Designing a nanobody against a FlgN family protein

The target was a FlgN family protein from Peptostreptococcaceae incertae sedis.

Target sequence: MDKHITTLMDISEKKHILLLEIYELTKLQESYIKNEDDNSLLDIIQKKQTRIDEINDLDKQFYDLYSKLKKELGVDSLEDIKGDYPKLKKLKNIVSDIMFVLEKISILEKENEKKLKIEMDKIKTQMKSINTTIKANKGYNTKYNYVQGIFVDNKK

Starting nanobody sequence: QVQLVESGGGLVQAGGTLKLSCAASGSISSFIFMAWYRQAPGKQRELVASILSGGMTLYADSVKGRFTISKDNAENTLYLRMNSLKPEDTAVYYCKALRIRNYRFNDYWGQGTQVTVSS

Predicted starting complex, target first:
Amino acid sequence: MDKHITTLMDISEKKHILLLEIYELTKLQESYIKNEDDNSLLDIIQKKQTRIDEINDLDKQFYDLYSKLKKELGVDSLEDIKGDYPKLKKLKNIVSDIMFVLEKISILEKENEKKLKIEMDKIKTQMKSINTTIKANKGYNTKYNYVQGIFVDNKK
Amino acid sequence: QVQLVESGGGLVQAGGTLKLSCAASGSISSFIFMAWYRQAPGKQRELVASILSGGMTLYADSVKGRFTISKDNAENTLYLRMNSLKPEDTAVYYCKALRIRNYRFNDYWGQGTQVTVSS
């Protein structure tokens, strides 16, 4: 039990660190949206995806070990174990911190979507005020199409 | 777009049992966590129980030992079994899920199901 809980804690700490990194990348995304830095936005998307892939692997490892531990102890949940187990309490705290960071990322992602829409609307207004430019007649808005593609979820 | 639909609410006497269900329109194996929240009249919505993708569960102190969260990936359904219900458990219960897709963190909420516990 004690070795398995230690391994679950290690997996959970690695996941927590990766999520904190994703949170920081998501904060940087806000700045790059405001500064209209498309190359940095692409770089952030790849860095976030790499960390998500690592988290998926950690979640599989956690699931396999947690399931094994429950079977070895004959319990449906580690909460069914009687007594005061400091390592189990620490594990629960780490997992609670993980949930907190997940919610912070989700909130910040929604804020970034709103800010991106504001910047796109500002660009549309500027294009209308120029309205005689040959660039508008060419039918290209590379930045607008590019940024819109980043936030489109094709399974919505 | 994932839809979540809660069911199983109703009127029950104190000490009673209810089982809530949250049916998803898609696979729930891809959610990084699923959770039940509740909102009593005049109060803020609060977390009741959660289950993360690794299988570990978390409970609010007020429901520990009485409520059990679980999921069935084959039926794409999240459950909340509520035992030893108290009048203070009276609330609208909401299902929430968080999914990561295309580097985005998307949350989904159900419409809610009413639970009323009479004294």

All structures and outcomes described here were computed rather than measured, so real binding may differ.

The first trial made M56L in the nanobody's CDR2 (numbering is sequential along each chain), and predicted binding was greatly reduced. Met56 had nestled among the target's Phe62, Tyr66, Leu91, Lys92 and Val95, but with leucine the nanobody could not be placed reliably. A long, flexible side chain may fit this largely hydrophobic patch better than a shorter, branched one.

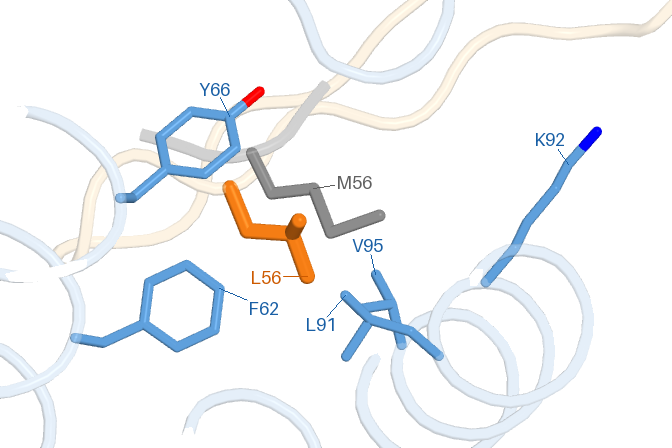
M56L with the old side chain in gray, the new one in orange, and target residues Phe62, Tyr66, Leu91, Lys92 and Val95 in blue. The close-ups each come from a single predicted structure, whose polar contacts are dashed; the text goes by what most predictions agree on, which may be fewer bonds.

F105Y, in CDR3, scored far below the starting design. Phe105 had lain against the target's Leu19, Ile22, Leu102, Ile105, Ser106 and Glu109. The variant gave no trustworthy structure, but tyrosine adds only a hydroxyl, which would probably be costly to bury in such greasy surroundings.

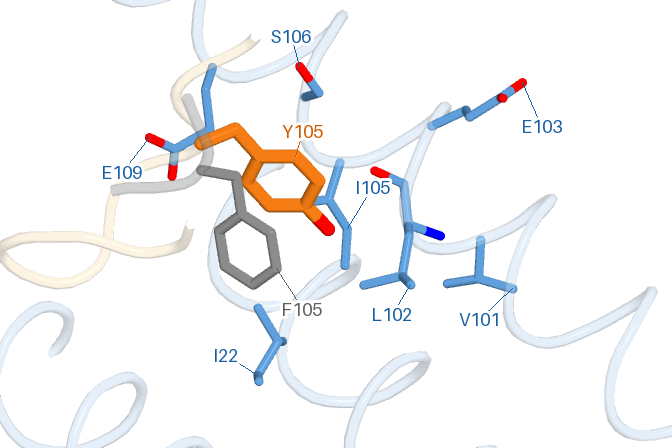
F105Y, overlaid on the earlier design's pose, with target residues including Ile22, Leu102 and Ile105.

F105L, at the same position, was also predicted to bind far worse. Again the complex was too uncertain to read. Leucine is hydrophobic but lacks the broad, flat ring, which suggests that shape mattered here too.

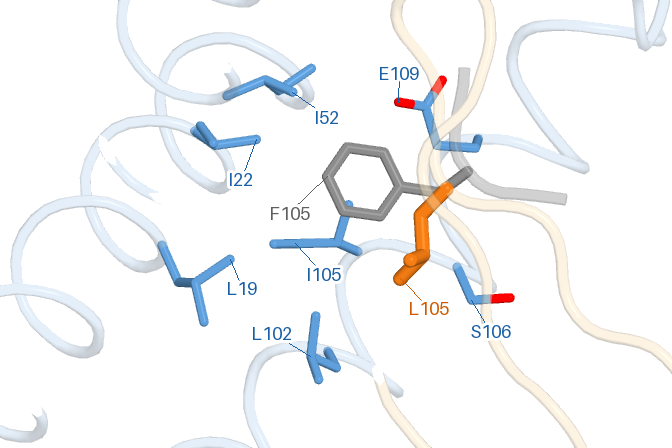
F105L with target residues including Leu19, Ile22, Leu102 and Ile105.

Next came L58F in CDR2, which was predicted to be very harmful. Leu58 had rested on the target's Val95 and Ser96. A phenyl ring may be too bulky against that helix, though there was no dependable model to confirm it.

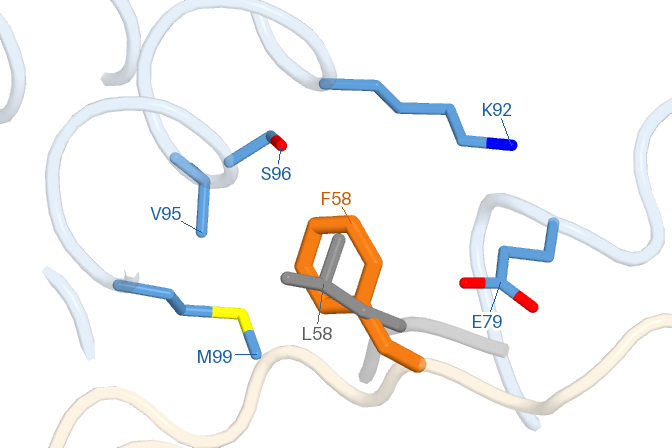
L58F with target residues Glu79, Lys92, Val95, Ser96 and Met99.

N106Y in CDR3 improved predicted binding, giving a new best design so far. Neither asparagine nor tyrosine kept a consistent contact with the target, although the nanobody's Arg99 gained a hydrogen bond to the backbone of the target's Lys156. The benefit may have been indirect, perhaps through the shape of the loop.

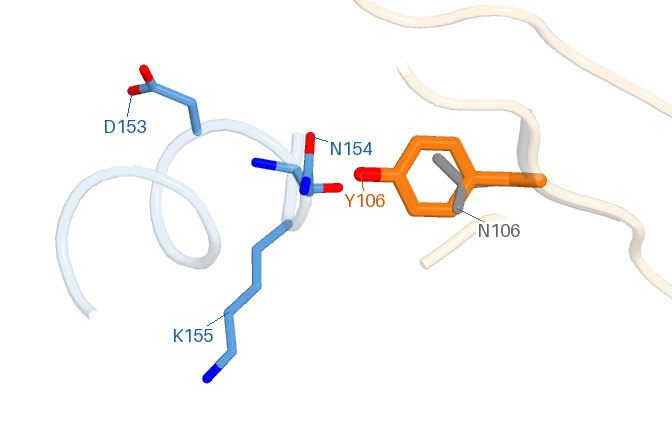
N106Y with target residues Asp153, Asn154 and Lys155.

With Tyr106 carried forward, G54D in CDR2 sharply reduced predicted binding. Gly54 had only grazed the target's Asp59, Phe62, Tyr63 and Tyr66, and the variant found no convincing placement. Aspartate may have crowded the site or been repelled by Asp59.

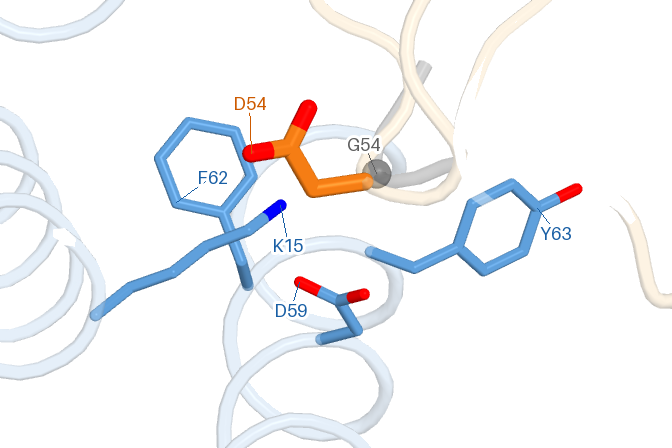
G54D with target residues Lys15, Asp59, Phe62 and Tyr63.

F33L in CDR1 left predicted binding essentially unchanged and was not kept. Leucine held on to the target's Met99 and Leu102 but no longer reached Glu103, which also lost its hydrogen bond from the nanobody's Tyr37. Nearby, the nanobody's Leu52 and Leu58 picked up Met99 as Leu47 let it go, so gains and losses may have balanced.

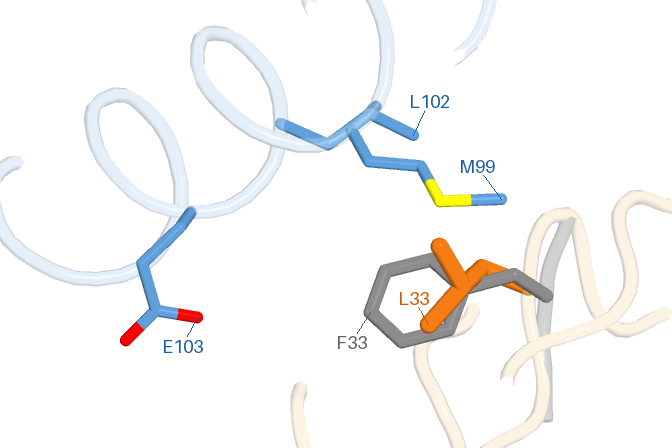
F33L with target residues Met99, Leu102 and Glu103.

The neighboring substitution I32L scored above the best design so far and was adopted. Both side chains touched the target's Leu102, and the contact changes lay in CDR3. There, Phe105 gained packing against the target's Ile52 and a backbone hydrogen bond to Glu109, while Arg104 traded a salt bridge with Glu109 for packing. Hydrogen bonds to the target's Gln49 and Lys156 disappeared. A better seated Phe105 might explain the net gain.

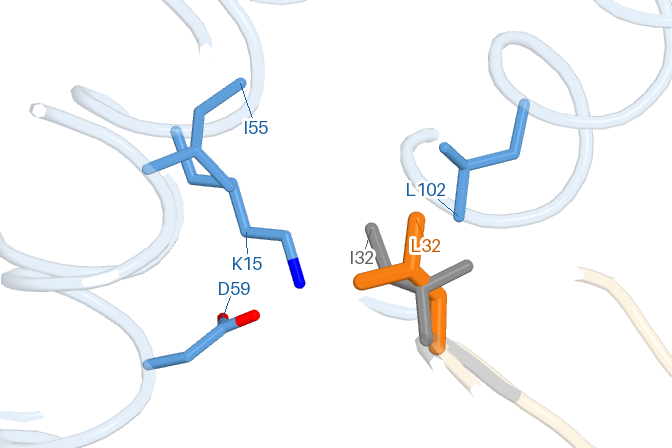
I32L with target residues Lys15, Ile55, Asp59 and Leu102.

On the design carrying Leu32 and Tyr106, F105M was predicted to bind worse. Methionine preserved the backbone hydrogen bond and still met the target's Ile22, Leu102 and Ile105, but gave up packing with Leu19, Ile52, Ser106 and Glu109. The slimmer side chain apparently filled only part of the ring's space.

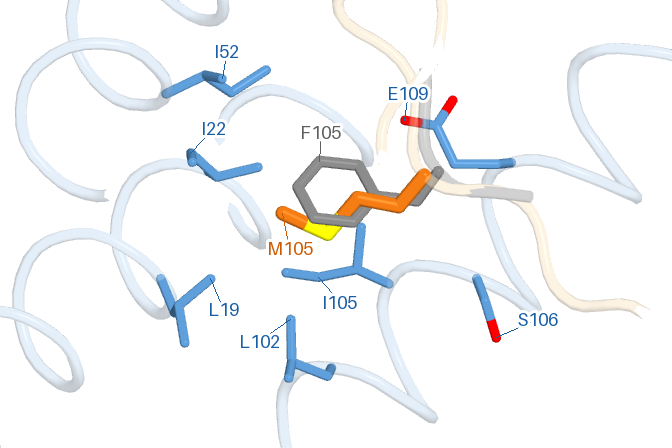
F105M with target residues including Leu19, Ile22, Ile52 and Ile105.

F105L was then retried on this background and scored far below the best design so far. Leucine kept the backbone hydrogen bond and touched the target's Leu102, Ile105 and Ser106, but fell short of Leu19, Ile22 and Ile52. Reaching across to those other helical segments seems to have been an important job of the phenylalanine.

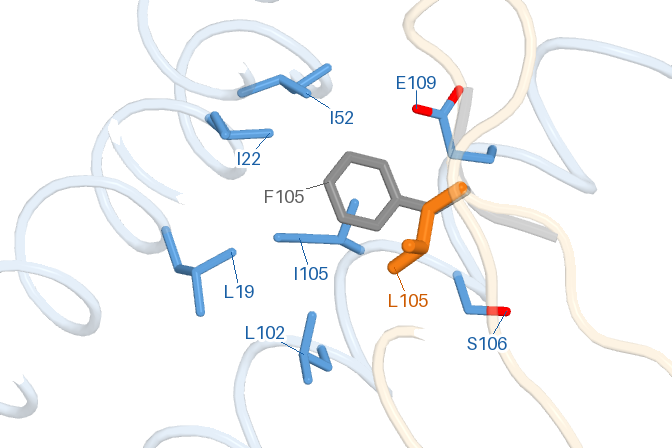
F105L with target residues including Ile22, Ile52, Leu102 and Ser106.

R104Q in CDR3 was predicted to be harmless, though it brought no gain and arginine stayed. Glutamine leaned on the target's Glu109 as arginine had, suggesting that a positive charge was not essential here.

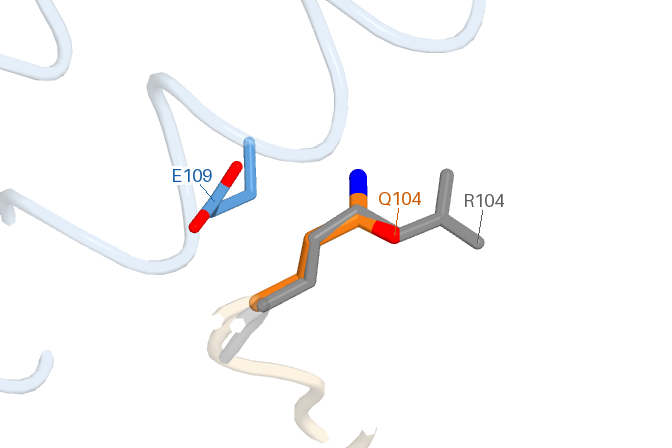
R104Q with target residue Glu109.

After Y59N in CDR2, predicted binding was about the same, so tyrosine was retained. Asparagine still touched the target's Glu79 and added a backbone hydrogen bond to it. Meanwhile the nanobody's Lys64 came close to the target's Lys92, and repulsion between them may have offset the new bond.

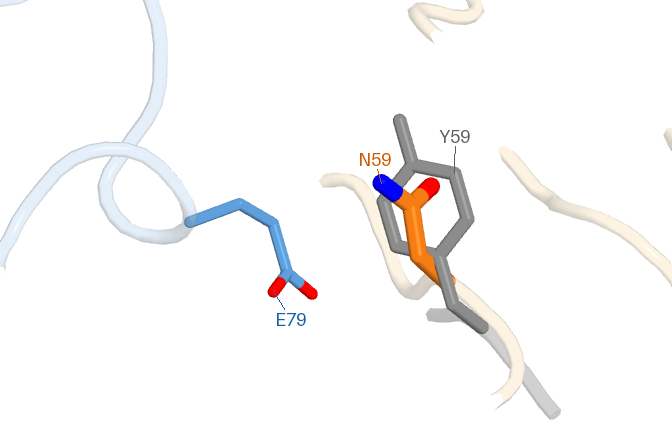
Y59N with target residue Glu79.

The CDR3 substitution D107W reduced predicted binding by a wide margin. Asp107 had formed a salt bridge with the target's Lys110, whereas tryptophan lay against Glu103 and Ser106. The nanobody's Leu32 and Phe33 both lost hold of the target's Leu102, and Phe33 also left Glu103. The missing charge pair and disturbed CDR1 packing probably outweighed a salt bridge gained between Arg104 and the target's Glu113.

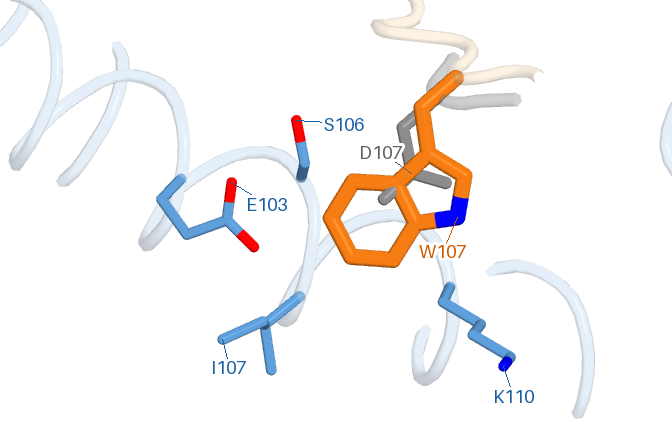
D107W with target residues Glu103, Ser106, Ile107 and Lys110.

M56L was tried again, now alongside Leu32 and Tyr106, and was predicted to bind far worse. This time the contacts could be read: leucine touched the target's Phe62, Tyr66 and Val95 but missed Leu91 and Lys92. That supported the idea that methionine's reach was needed to span the patch.

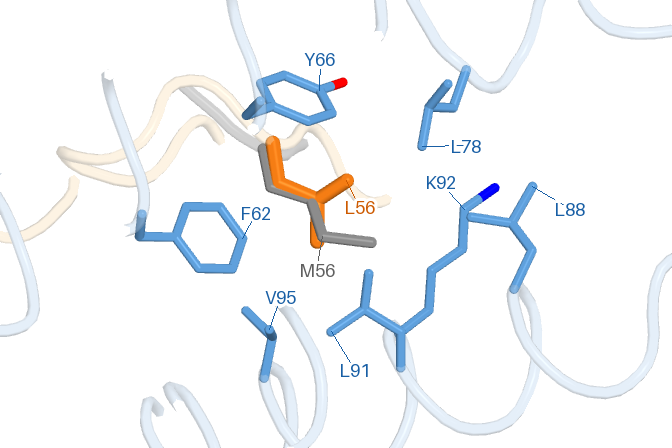
M56L with target residues including Phe62, Tyr66, Leu91, Lys92 and Val95.

I100F in CDR3 was predicted to be helpful and joined the best design so far. Phenylalanine maintained isoleucine's contact with the target's Ile52 and extended to Gln49. In CDR2, Leu52 and Leu58 gained the target's Ile98 and Met99, respectively, and Ser53 formed a hydrogen bond to Lys15. The broader ring and these additions apparently more than covered the losses, which included the salt bridge from the nanobody's Lys96 to the target's Glu103.

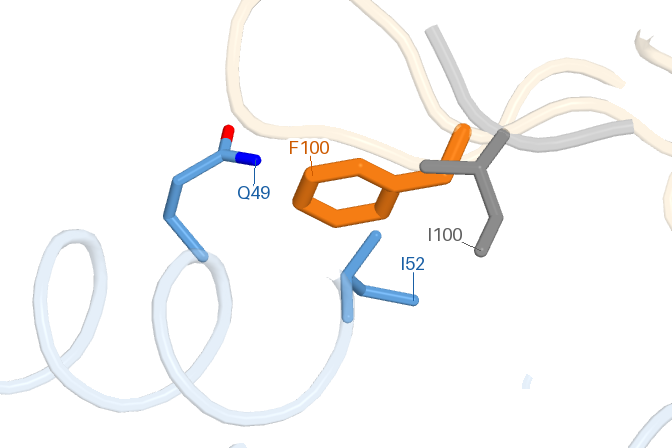
I100F with target residues Gln49 and Ile52.

With Phe100 in place, G55Y in CDR2 scored far below the best design so far. Glycine had just brushed the target's Tyr66, while tyrosine pressed against Asp59, Phe62 and Tyr63 and made a backbone hydrogen bond to Tyr66. However, the nanobody's Met56 lost its contact with Tyr66, and Phe105 lost its hydrogen bond to the target's Glu109. The new contacts may have come at the price of better ones, or strained a loop that relied on glycine's flexibility.

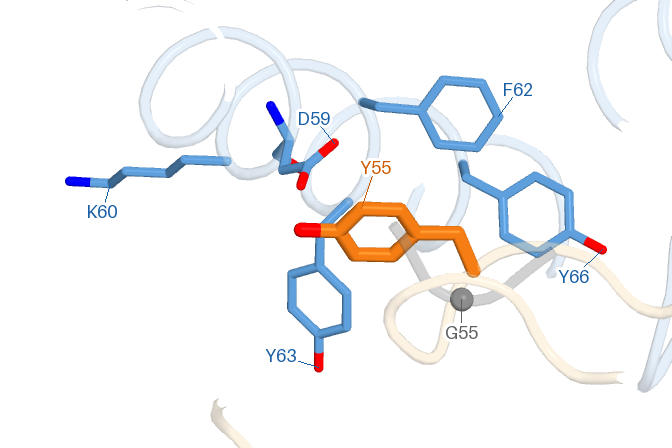
G55Y with target residues Asp59, Lys60, Phe62, Tyr63 and Tyr66.

S50T, also in CDR2, left predicted binding roughly unchanged and was not taken forward. Serine and threonine both sat against the target's Met99. The extra methyl group seemed to be tolerated, even though Leu52 and Ser53 lost their respective contacts with the target's Ile98 and Lys15.

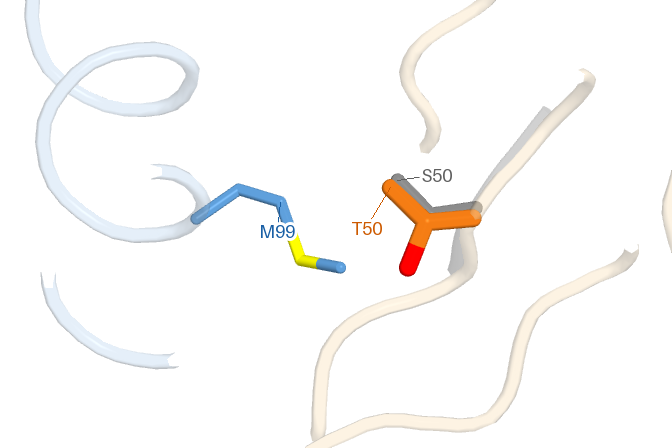
S50T with target residue Met99.

The best design overall combined I32L, I100F and N106Y. It was predicted to bind far better than the starting nanobody, and its interface was modelled with confidence.

Final nanobody sequence: QVQLVESGGGLVQAGGTLKLSCAASGSISSFLFMAWYRQAPGKQRELVASILSGGMTLYADSVKGRFTISKDNAENTLYLRMNSLKPEDTAVYYCKALRFRNYRFYDYWGQGTQVTVSS

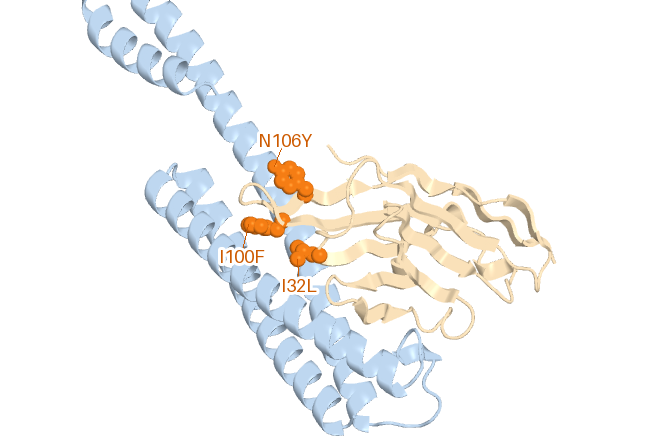
The final complex, with the target in pale blue, the nanobody in pale orange, and the side chains changed by I32L, I100F and N106Y as orange spheres.

Against this target, the predictions favor hydrophobic side chains shaped to bridge its helices. The clearest cases are the binder's Phe105, reaching the target's Ile22, Ile52 and Ile105, and Met56, stretching from the target's Phe62 and Tyr66 to Leu91 and Val95. They also favor phenylalanine at binder position 100, against the target's Gln49 and Ile52, and leucines at 32 and 58 along the helix that carries Val95, Met99 and Leu102. Aspartate is preferred to tryptophan at 107, where it pairs with the target's Lys110, and tyrosine is preferred to asparagine at 106 for reasons that direct contacts do not explain.

Binder positions 33, 50, 59 and 104 appear more forgiving, though each was tested with only one alternative. The predictions argue against shrinking Phe105 or giving it a hydroxyl, swapping Met56 for leucine, putting a bulky ring at 58 or 107, and replacing Gly54 with an acidic residue or Gly55 with a large one. Extra contacts are no guarantee of better predicted binding, especially when they disturb those already in place.